User: What is the target, and how does the starting design sit on it?

Advisor: The target is a lysozyme inhibitor LprI-like N-terminal domain-containing protein, and the binder is a three-helix miniprotein. All structures and binding outcomes here are model outputs, not measurements.

Target: MESHKNTLRGILTVIIIALSSYGTFAQSQTAANIQAGSSYEKADRELNLVYKQILIDYAKQPLFIKKFKIAQRLWVQLRNAELGAKFPETGSYGSAQPMCKSGYLEQLTRERTKFLRVWLTGIQEGDVCSGSVKTK

Starting design: NYFKLAKEKDEALAKAASMVASGDDNPEKILKLLIKVLKLTIKMDESALKFNKKMKKRNKLSDKEEDKSFKIAIKQTKIMIALIKILIIIVRSS

Here is the predicted structure of the unmutated complex.
């Protein structure tokens, strides 16, 4: 019967429209959030590799290692506190919030990694302010 | 994994849409494609929840409202699958 075919086409059309609308915006933001989180994970892994390499390279300097571990623990706490200050409201920043939080954490993490790499690359011989940093 | 699932979901949805637009006389095939779309949507939401659990463990990056939204969407999607399965039975009976 023609009536049944028209009803079925109407039902299928409504379902397809609903599924298409859901996927257009909600899934695009979810994808962006996952991409930003993965980029932060990569930055955090890189920081951890640099940190561990410093521990290896300076293993014979136990006073430095003790103080360096303390500094890094405090820095991780600072990173989390800065994130909280940047986004102080719980659940108030919409569907992009995970993307924005991950991006900020990535920025802070990459800056810290750049700072720590000085211990791996060293400072020019003759720098009176080199401290614990090895000379190159 | 999320992105691979999304591509598969979009391809299945586009095929179902094309069949409806062309007046295809195989409604059971279209309904089965819609079930595939919904199952892939569930897998995508589950993948996002798994990723959020990992980010929470690493640095408390998950949004409790986002996680609740995914859990609600999964329940709603399962109900939609059940309704489409009933439609398939009706189509087979006509």
């Amino acid at each position: 019967m023609e009536s049944h075919k028209n009803t079925l086409r109407g039902i299928l059309t409504v379902i397809i429209i609903a599924l298409s609308s859901y996927g257009t915006f909600a899934q695009s933001q979810t994808a962006a959030n996952i991409q930003a989180g993965s980029s932060y994970e990569k930055a955090d892994r890189e920081l951890n590799l640099v940190y561990k390499q410093i521990l290896i390279d300076y293993a014979k300097q136990p006073l430095f290692i003790k103080k360096f571990k303390i500094a890094q623990r405090l820095w991780v706490q600072l990173r989390n506190a800065e994130l909280g200050a940047k986004f102080p409201e719980t659940g108030s920043y919409g569907s992009a919030q995970p993307m924005c939080k991950s991006g900020y954490l990535e920025q802070l993490t990459r800056e810290r990694t750049k700072f720590l790499r000085v211990w791996l690359t060293g400072i020019q011989e003759g720098d009176v302010c080199s401290g614990s940093v090895k000379t190159k | 994994n999320y992105f691979k699932l999304a591509k598969e979901k979009d391809e299945a949805l586009a095929k179902a849409a094309s069949m409806v637009a062309s007046g295809d006389d195989n409604p059971e095939k279209i309904l089965k494609l819609l079930i595939k779309v919904l199952k892939l949507t569930i897998k995508m939401d589950e993948s996002a929840l798994k990723f959020n659990k990992k980010m929470k463990k690493r640095n408390k990056l998950s949004d409790k409202e986002e996680d609740k939204s995914f859990k609600i969407a999964i329940k709603q999607t399962k109900i939609m699958i059940a309704l489409i399965k009933i439609l398939i039975i009706i189509v087979r009976s006509s």

The binder's first two helices follow a largely hydrophobic target stretch from Leu8 to Ile34. The end of its second helix and the following loop meet target Tyr40, Glu41 and Leu105.

User: Does F3L/L13K/L38I/A48G reduce binding?

Advisor: Yes, predicted binding falls sharply, and the mutant has no reliable pose. In the starting design, binder Phe3 rests on target Ala31, Ile34 and Gln35, and binder Leu13 on target Ile16, Leu19 and Ser20. Shrinking the first and charging the second could weaken both patches, while glycine may loosen the second helix.

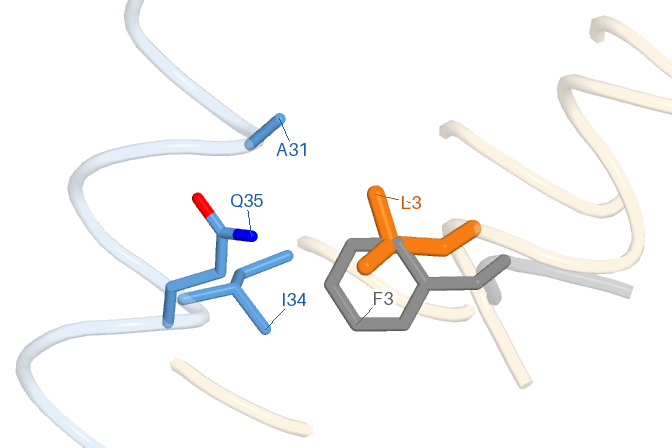
F3L beside target Ala31, Ile34 and Gln35, with the old side chain gray, the new one orange and the target's residues blue. Only one of the repeated predictions is pictured each time, with dashes for its possible hydrogen bonds; only those that persist from model to model count as bonds in the text.

User: Evaluate Y2L/L34Q/M44S/L61W: better, worse or equivalent?

Advisor: Much worse in the prediction, with no trustworthy placement. Binder Tyr2 gives up the ring covering target Thr30, Ala31 and Ile34, and binder Met44, which lies against target Gln27, is shortened. Polar glutamine may also suit the greasy surface around target Leu12 poorly.

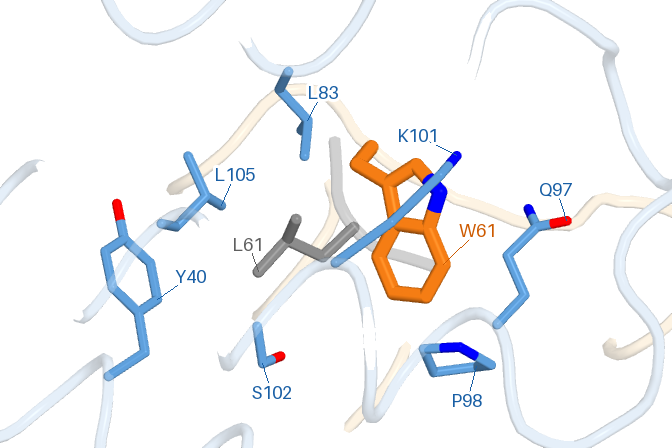
L61W, laid onto the earlier design's pose, near target Tyr40, Pro98 and Leu105.

User: What verdict would you give V20Q/M44N/F70Y/L87Y?

Advisor: Strongly unfavourable; predicted binding drops and the pose is uncertain. Binder Val20, Met44 and Phe70 touch target Ile16, Gln27 and Thr30 respectively. Each becomes more polar, which plausibly makes it costlier to bury.

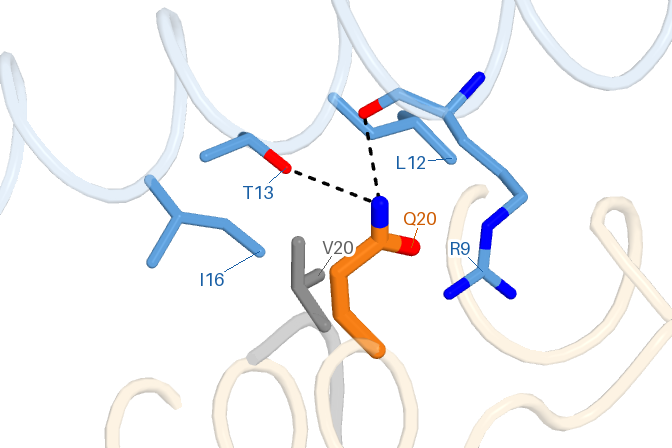
V20Q near target Leu12, Thr13 and Ile16.

User: Suppose Y2N/L13M/P27K/L87I were introduced. What would happen?

Advisor: Binding would probably weaken greatly, and no convincing complex emerges. Asparagine offers little of binder Tyr2's broad surface, and lysine puts a charge where binder Pro27 meets target Leu8. Either may matter more than the conservative changes at 13 and 87.

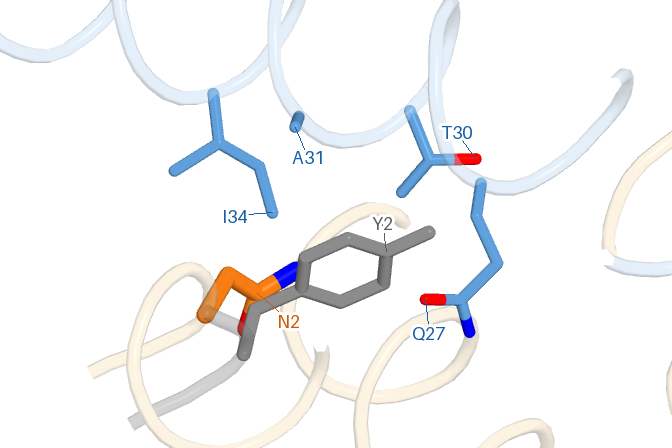
Y2N beside target Gln27, Thr30, Ala31 and Ile34.

User: Does Y2N/F3W/L13Y reduce binding?

Advisor: Yes, the predicted loss is large, again without a dependable pose. Binder position 2 loses its ring, while bulkier rings at 3 and 13 may fit poorly against target Ile34 and Ile16. Their effects cannot be separated.

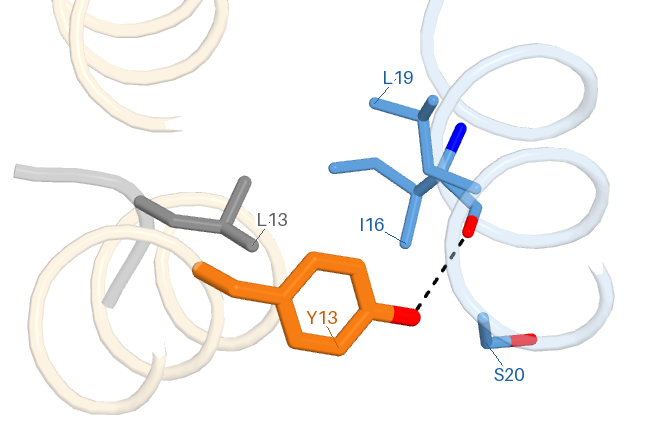
L13Y beside target Ile16, Leu19 and Ser20.

User: How does K9T/V37I/M44T/D45Y compare?

Advisor: It is predicted to bind worse, and its placement is unresolved. Binder Lys9 hydrogen-bonds to target Gln27, and binder Met44 leans on that same residue. Threonine may be too short for either job. The starting design is still the best so far.

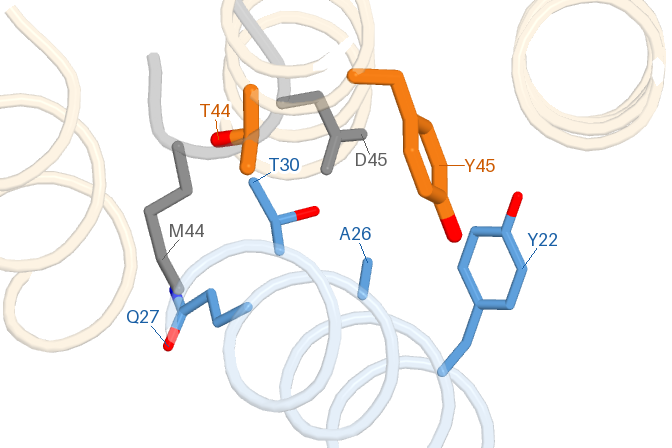
M44T and D45Y near target Tyr22, Gln27 and Thr30.

User: What is the verdict on A17H/L31F/A48P/L61I?

Advisor: Very unfavourable; computed binding goes down and the docking is unreliable. Binder Leu31 and Leu61, against target Leu12 and Leu105, stay hydrophobic. A likelier culprit is proline at 48, which could kink the second helix near target Thr30 and Ile34.

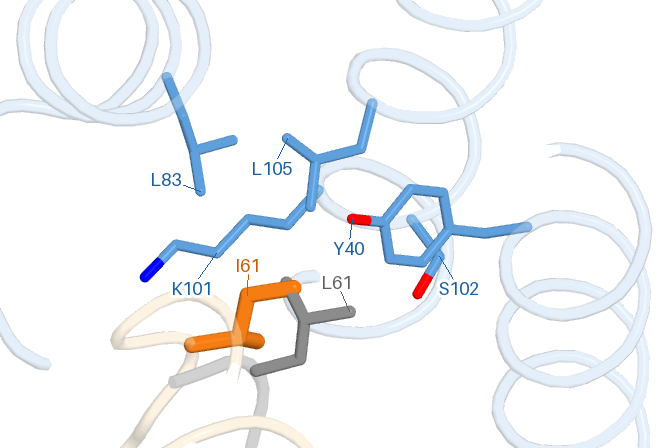
L61I near target Tyr40, Leu83 and Leu105.

User: What would Y2W/L34F/T41F do?

Advisor: Binding would likely improve. Binder Trp2 keeps the tyrosine's contacts and extends to target Gln27. Binder Phe34 settles onto target Leu12, Ile15, Ile16 and Leu19, which the leucine only grazed. Binder Phe41 covers target Leu19, Tyr22 and Gln27, where threonine barely reached Gln27.

Larger rings appear to fill spare room and bury more hydrophobic surface, although no single mutation can take the credit. This becomes the best design so far, and all three carry forward.

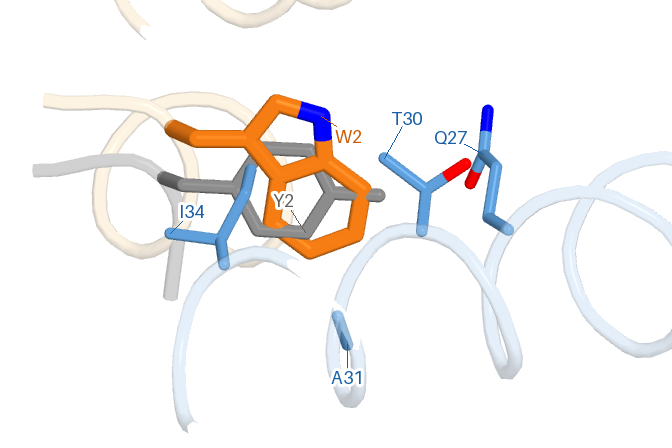
Y2W against target Gln27, Thr30, Ala31 and Ile34.

User: Does adding P27F/F51H/K54R reduce binding?

Advisor: No, predicted binding holds about level. Binder Phe27 spreads from target Leu8 onto Lys5, Arg9 and Leu12. Binder His51 still lies on target Ile34 and Gly37, and binder Arg54 preserves the salt bridge to target Glu41. Binder Phe41 slips off target Leu19, so gains and losses may cancel. These mutations are not kept.

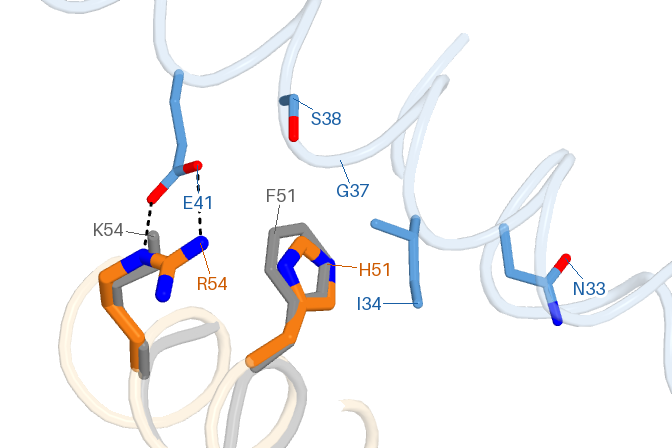
F51H and K54R near target Ile34, Gly37 and Glu41.

User: Is K9R/K54Y/M55H/A73M better, worse or equivalent?

Advisor: Worse, as modelled. Binder Arg9 keeps the hydrogen bond to target Gln27, but binder Tyr54 loses the salt bridge to target Glu41. Binder His55 gains hydrogen bonds to target Glu41 and Ser102, while binder Asn59 lets go of target Asn80 and Leu105. The new bonds apparently do not make up the loss.

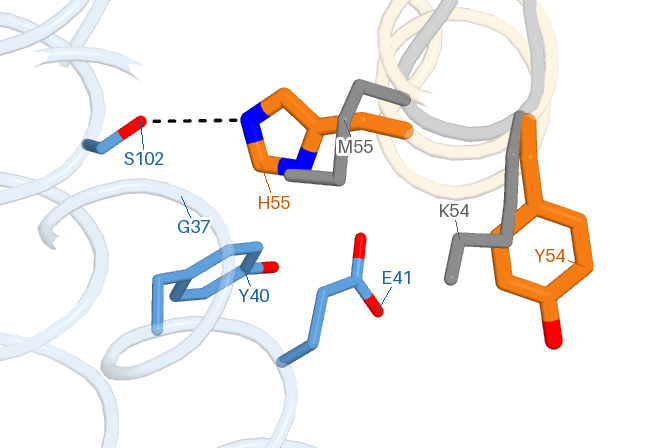
M55H and K54Y near target Tyr40, Glu41 and Ser102.

User: How would you judge L31F/F51Q/D63Q?

Advisor: Unfavourable; predicted binding goes down. Binder Phe31 and Gln63 make firmer contact with target Leu12 and Pro98 respectively. However, binder Gln51 only skims the surface, whereas phenylalanine sat on target Ile34 and Gly37. Glycine has no side chain, so it may leave a flat patch best covered by a ring, which would fit histidine being tolerated.

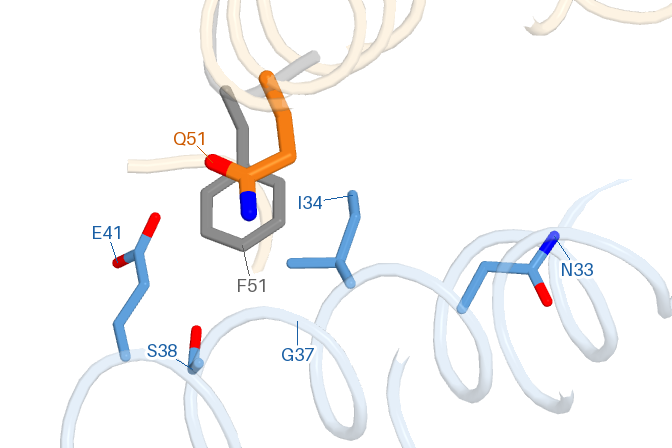
F51Q near target Ile34, Gly37 and Ser38.

User: Suppose G23K/F34T/E65R/F70I were introduced?

Advisor: Binding would probably weaken. Binder Thr34 only brushes target Ile15, Ile16 and Leu19, and binder Ile70 loses the ring's contact with target Thr30. Binder Arg65 gains a hydrogen bond to the backbone of target Gly91, seemingly too little to offset the lost packing.

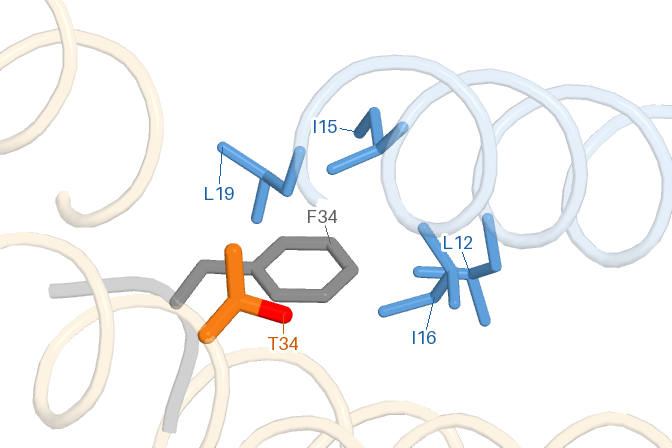
F34T facing target Leu12, Ile15, Ile16 and Leu19.

User: Does K29Y/R58K/K60V/E66D reduce binding?

Advisor: No, it is predicted to increase it. Binder Val60 nestles against target Tyr40, Ser102 and Leu105, where lysine had no lasting contact. At binder position 58, lysine pairs with target Glu41, replacing arginine's contacts with target Tyr40 and Asp44. Binder Asp66 loses the hydrogen bond to target Asn33, and binder Tyr29 stays clear of the target.

The loop's new hydrophobic foothold is a plausible, though unisolated, cause. All four mutations join the best design so far.

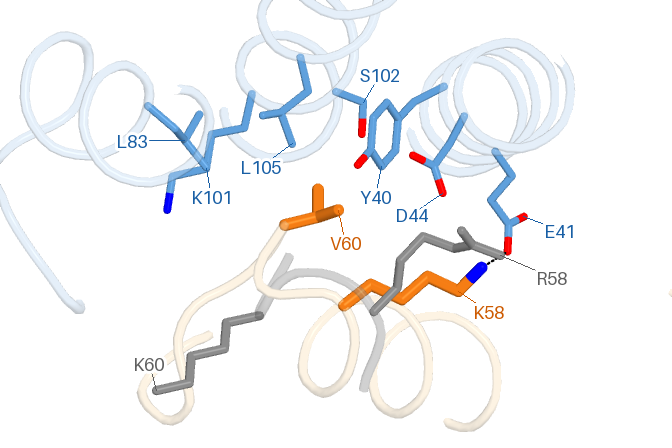
R58K and K60V near target Tyr40, Glu41, Ser102 and Leu105.

User: Evaluate F3H/V37I/K54F/K58I.

Advisor: A much worse binder, by prediction. Binder Phe54 and Ile58 still touch target Glu41 and Tyr40 respectively, but both salt bridges to Glu41 vanish, probably leaving its charge poorly compensated. Binder His3 also loses the phenylalanine's contact with target Ala31. Binder Ile37 gains packing against target Leu19 without rescuing the mutant.

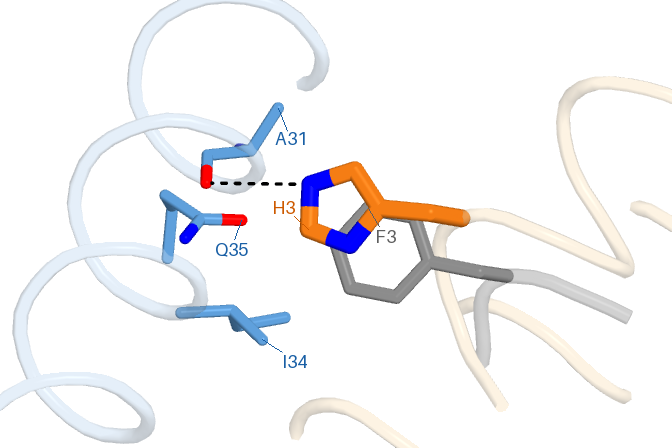
F3H beside target Ala31, Ile34 and Gln35.

User: What verdict does A6R/N26D/P27F/L61P get?

Advisor: Favourable; predicted binding goes up. Binder Phe27 covers target Lys5, Leu8, Arg9 and Leu12, where proline met only Leu8. Nearby, binder Asp25 forms a salt bridge with target Lys5, and the backbone of binder Gly23 bonds to target Arg9. Binder Pro61 trades packing on target Pro98 for a backbone hydrogen bond to target Gln97. Binder Arg6 touches the target only lightly, and Asp26 has no steady contact.

P27F was also in a neutral mutant, so any benefit may depend on its companions. All four carry forward in the new best design so far.

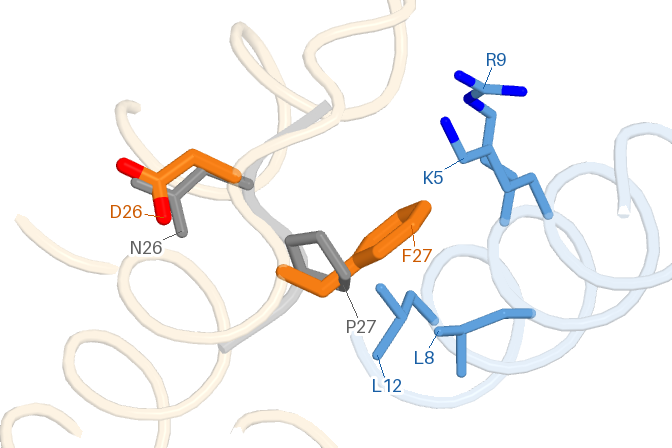
P27F and N26D near target Lys5, Leu8, Arg9 and Leu12.

User: What would happen with D24S/S62A/F70H?

Advisor: Binding is expected to weaken. Binder His70 has a looser hold on target Thr30 than phenylalanine, and binder Asp66 loses a hydrogen bond it now makes to target Ser95. Positions 24 and 62 remain marginal contacts, though removing the aspartate may lessen attraction to target Arg9.

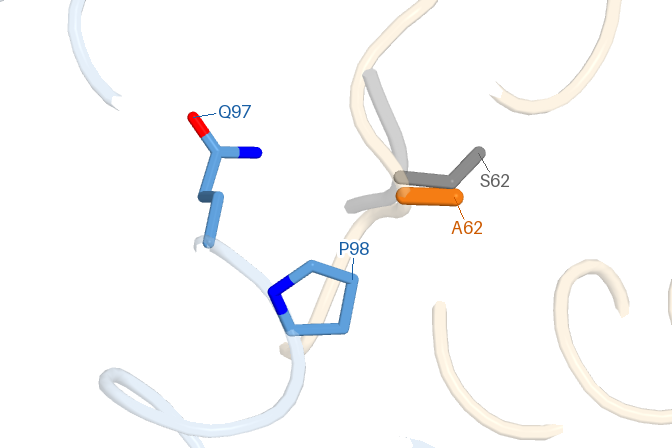
S62A near target Gln97 and Pro98.

User: Does K9D/F41Y/F51Q/S62L reduce binding?

Advisor: Yes, substantially, in the prediction. Binder Tyr41 adds a hydrogen bond to the backbone of target Leu19, and binder Leu62 reaches target Lys101. But binder Asp9 loses lysine's light touch on target Gly23 and Gln27, and binder Gln51 and Phe3 both pull back from target Ile34. Uncovering that hydrophobic patch may outweigh the gains.

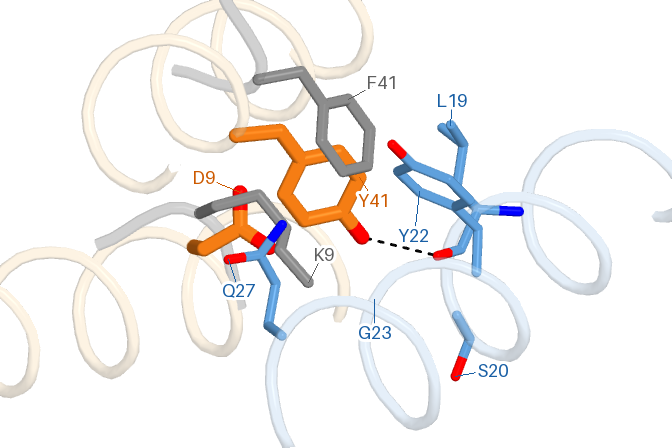
F41Y and K9D near target Leu19, Tyr22, Gly23 and Gln27.

User: Is L13M/V20L/F27Y/D63L better, worse or equivalent?

Advisor: About equivalent in predicted binding. Binder Met13 keeps the leucine's contacts, binder Leu20 holds target Leu12 but leaves Ile16, and binder Leu63 extends from target Gly94 to Gly91. Binder Tyr27 adds hydrogen bonds to target Arg9 and the backbone of Lys5, while binder Asp25 loses its salt bridges to both. This looks like an even exchange, and the mutations are not kept.

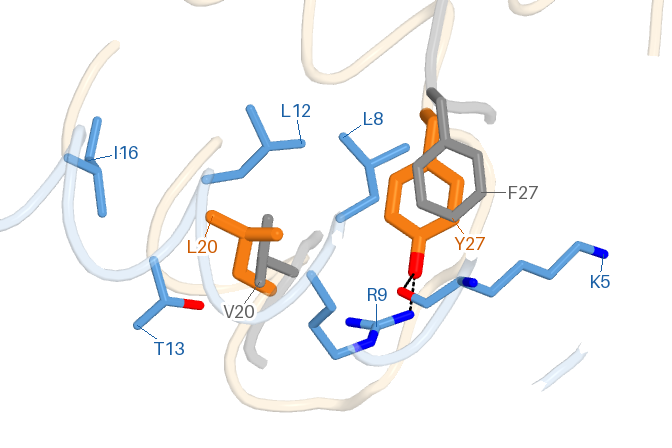
F27Y and V20L near target Lys5, Arg9, Leu12 and Ile16.

User: Which design is best overall?

Advisor: The one combining Y2W/L34F/T41F, K29Y/R58K/K60V/E66D and A6R/N26D/P27F/L61P. It is predicted to bind far better than the starting design, with a confidently modelled interface.

Final design: NWFKLRKEKDEALAKAASMVASGDDDFEYILKLFIKVLKLFIKMDESALKFNKKMKKKNVPSDKEDDKSFKIAIKQTKIMIALIKILIIIVRSS

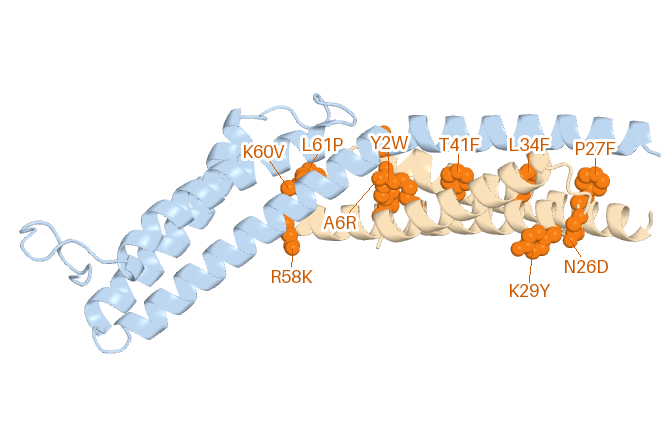
The whole final complex, with the target pale blue, the binder pale orange and side chains that differ from the start as orange spheres.

User: What does this target want from a binder?

Advisor: The predictions favour broad hydrophobic coverage with charged partners at either end, though every mutant combines several changes, so individual preferences are inferred.

Rings suit binder positions 2, 3 and 51 around target Ile34, position 34 on target Leu12, Ile15 and Ile16, position 41 on target Tyr22 and Gly23, and position 70 on target Thr30. Phenylalanine or tyrosine fits position 27, by target Leu8. Binder positions 13, 20 and 44 appear to prefer nonpolar, nonaromatic side chains.

At one end, the favoured design sets binder Asp25 against target Lys5 and Arg9. At the other, it offers positive charges at 54 and 58 to target Glu41, followed by a loop in which binder Asn59 bonds to target Asn80, Val60 rests on target Pro98, and Pro61's backbone bonds to target Gln97.

The predictions argue against replacing the packing residues with small or strongly polar ones, removing the charges facing target Glu41, and putting glycine or proline at binder position 48 within the second helix. Extra hydrogen bonds do not appear to compensate for lost packing or salt bridges.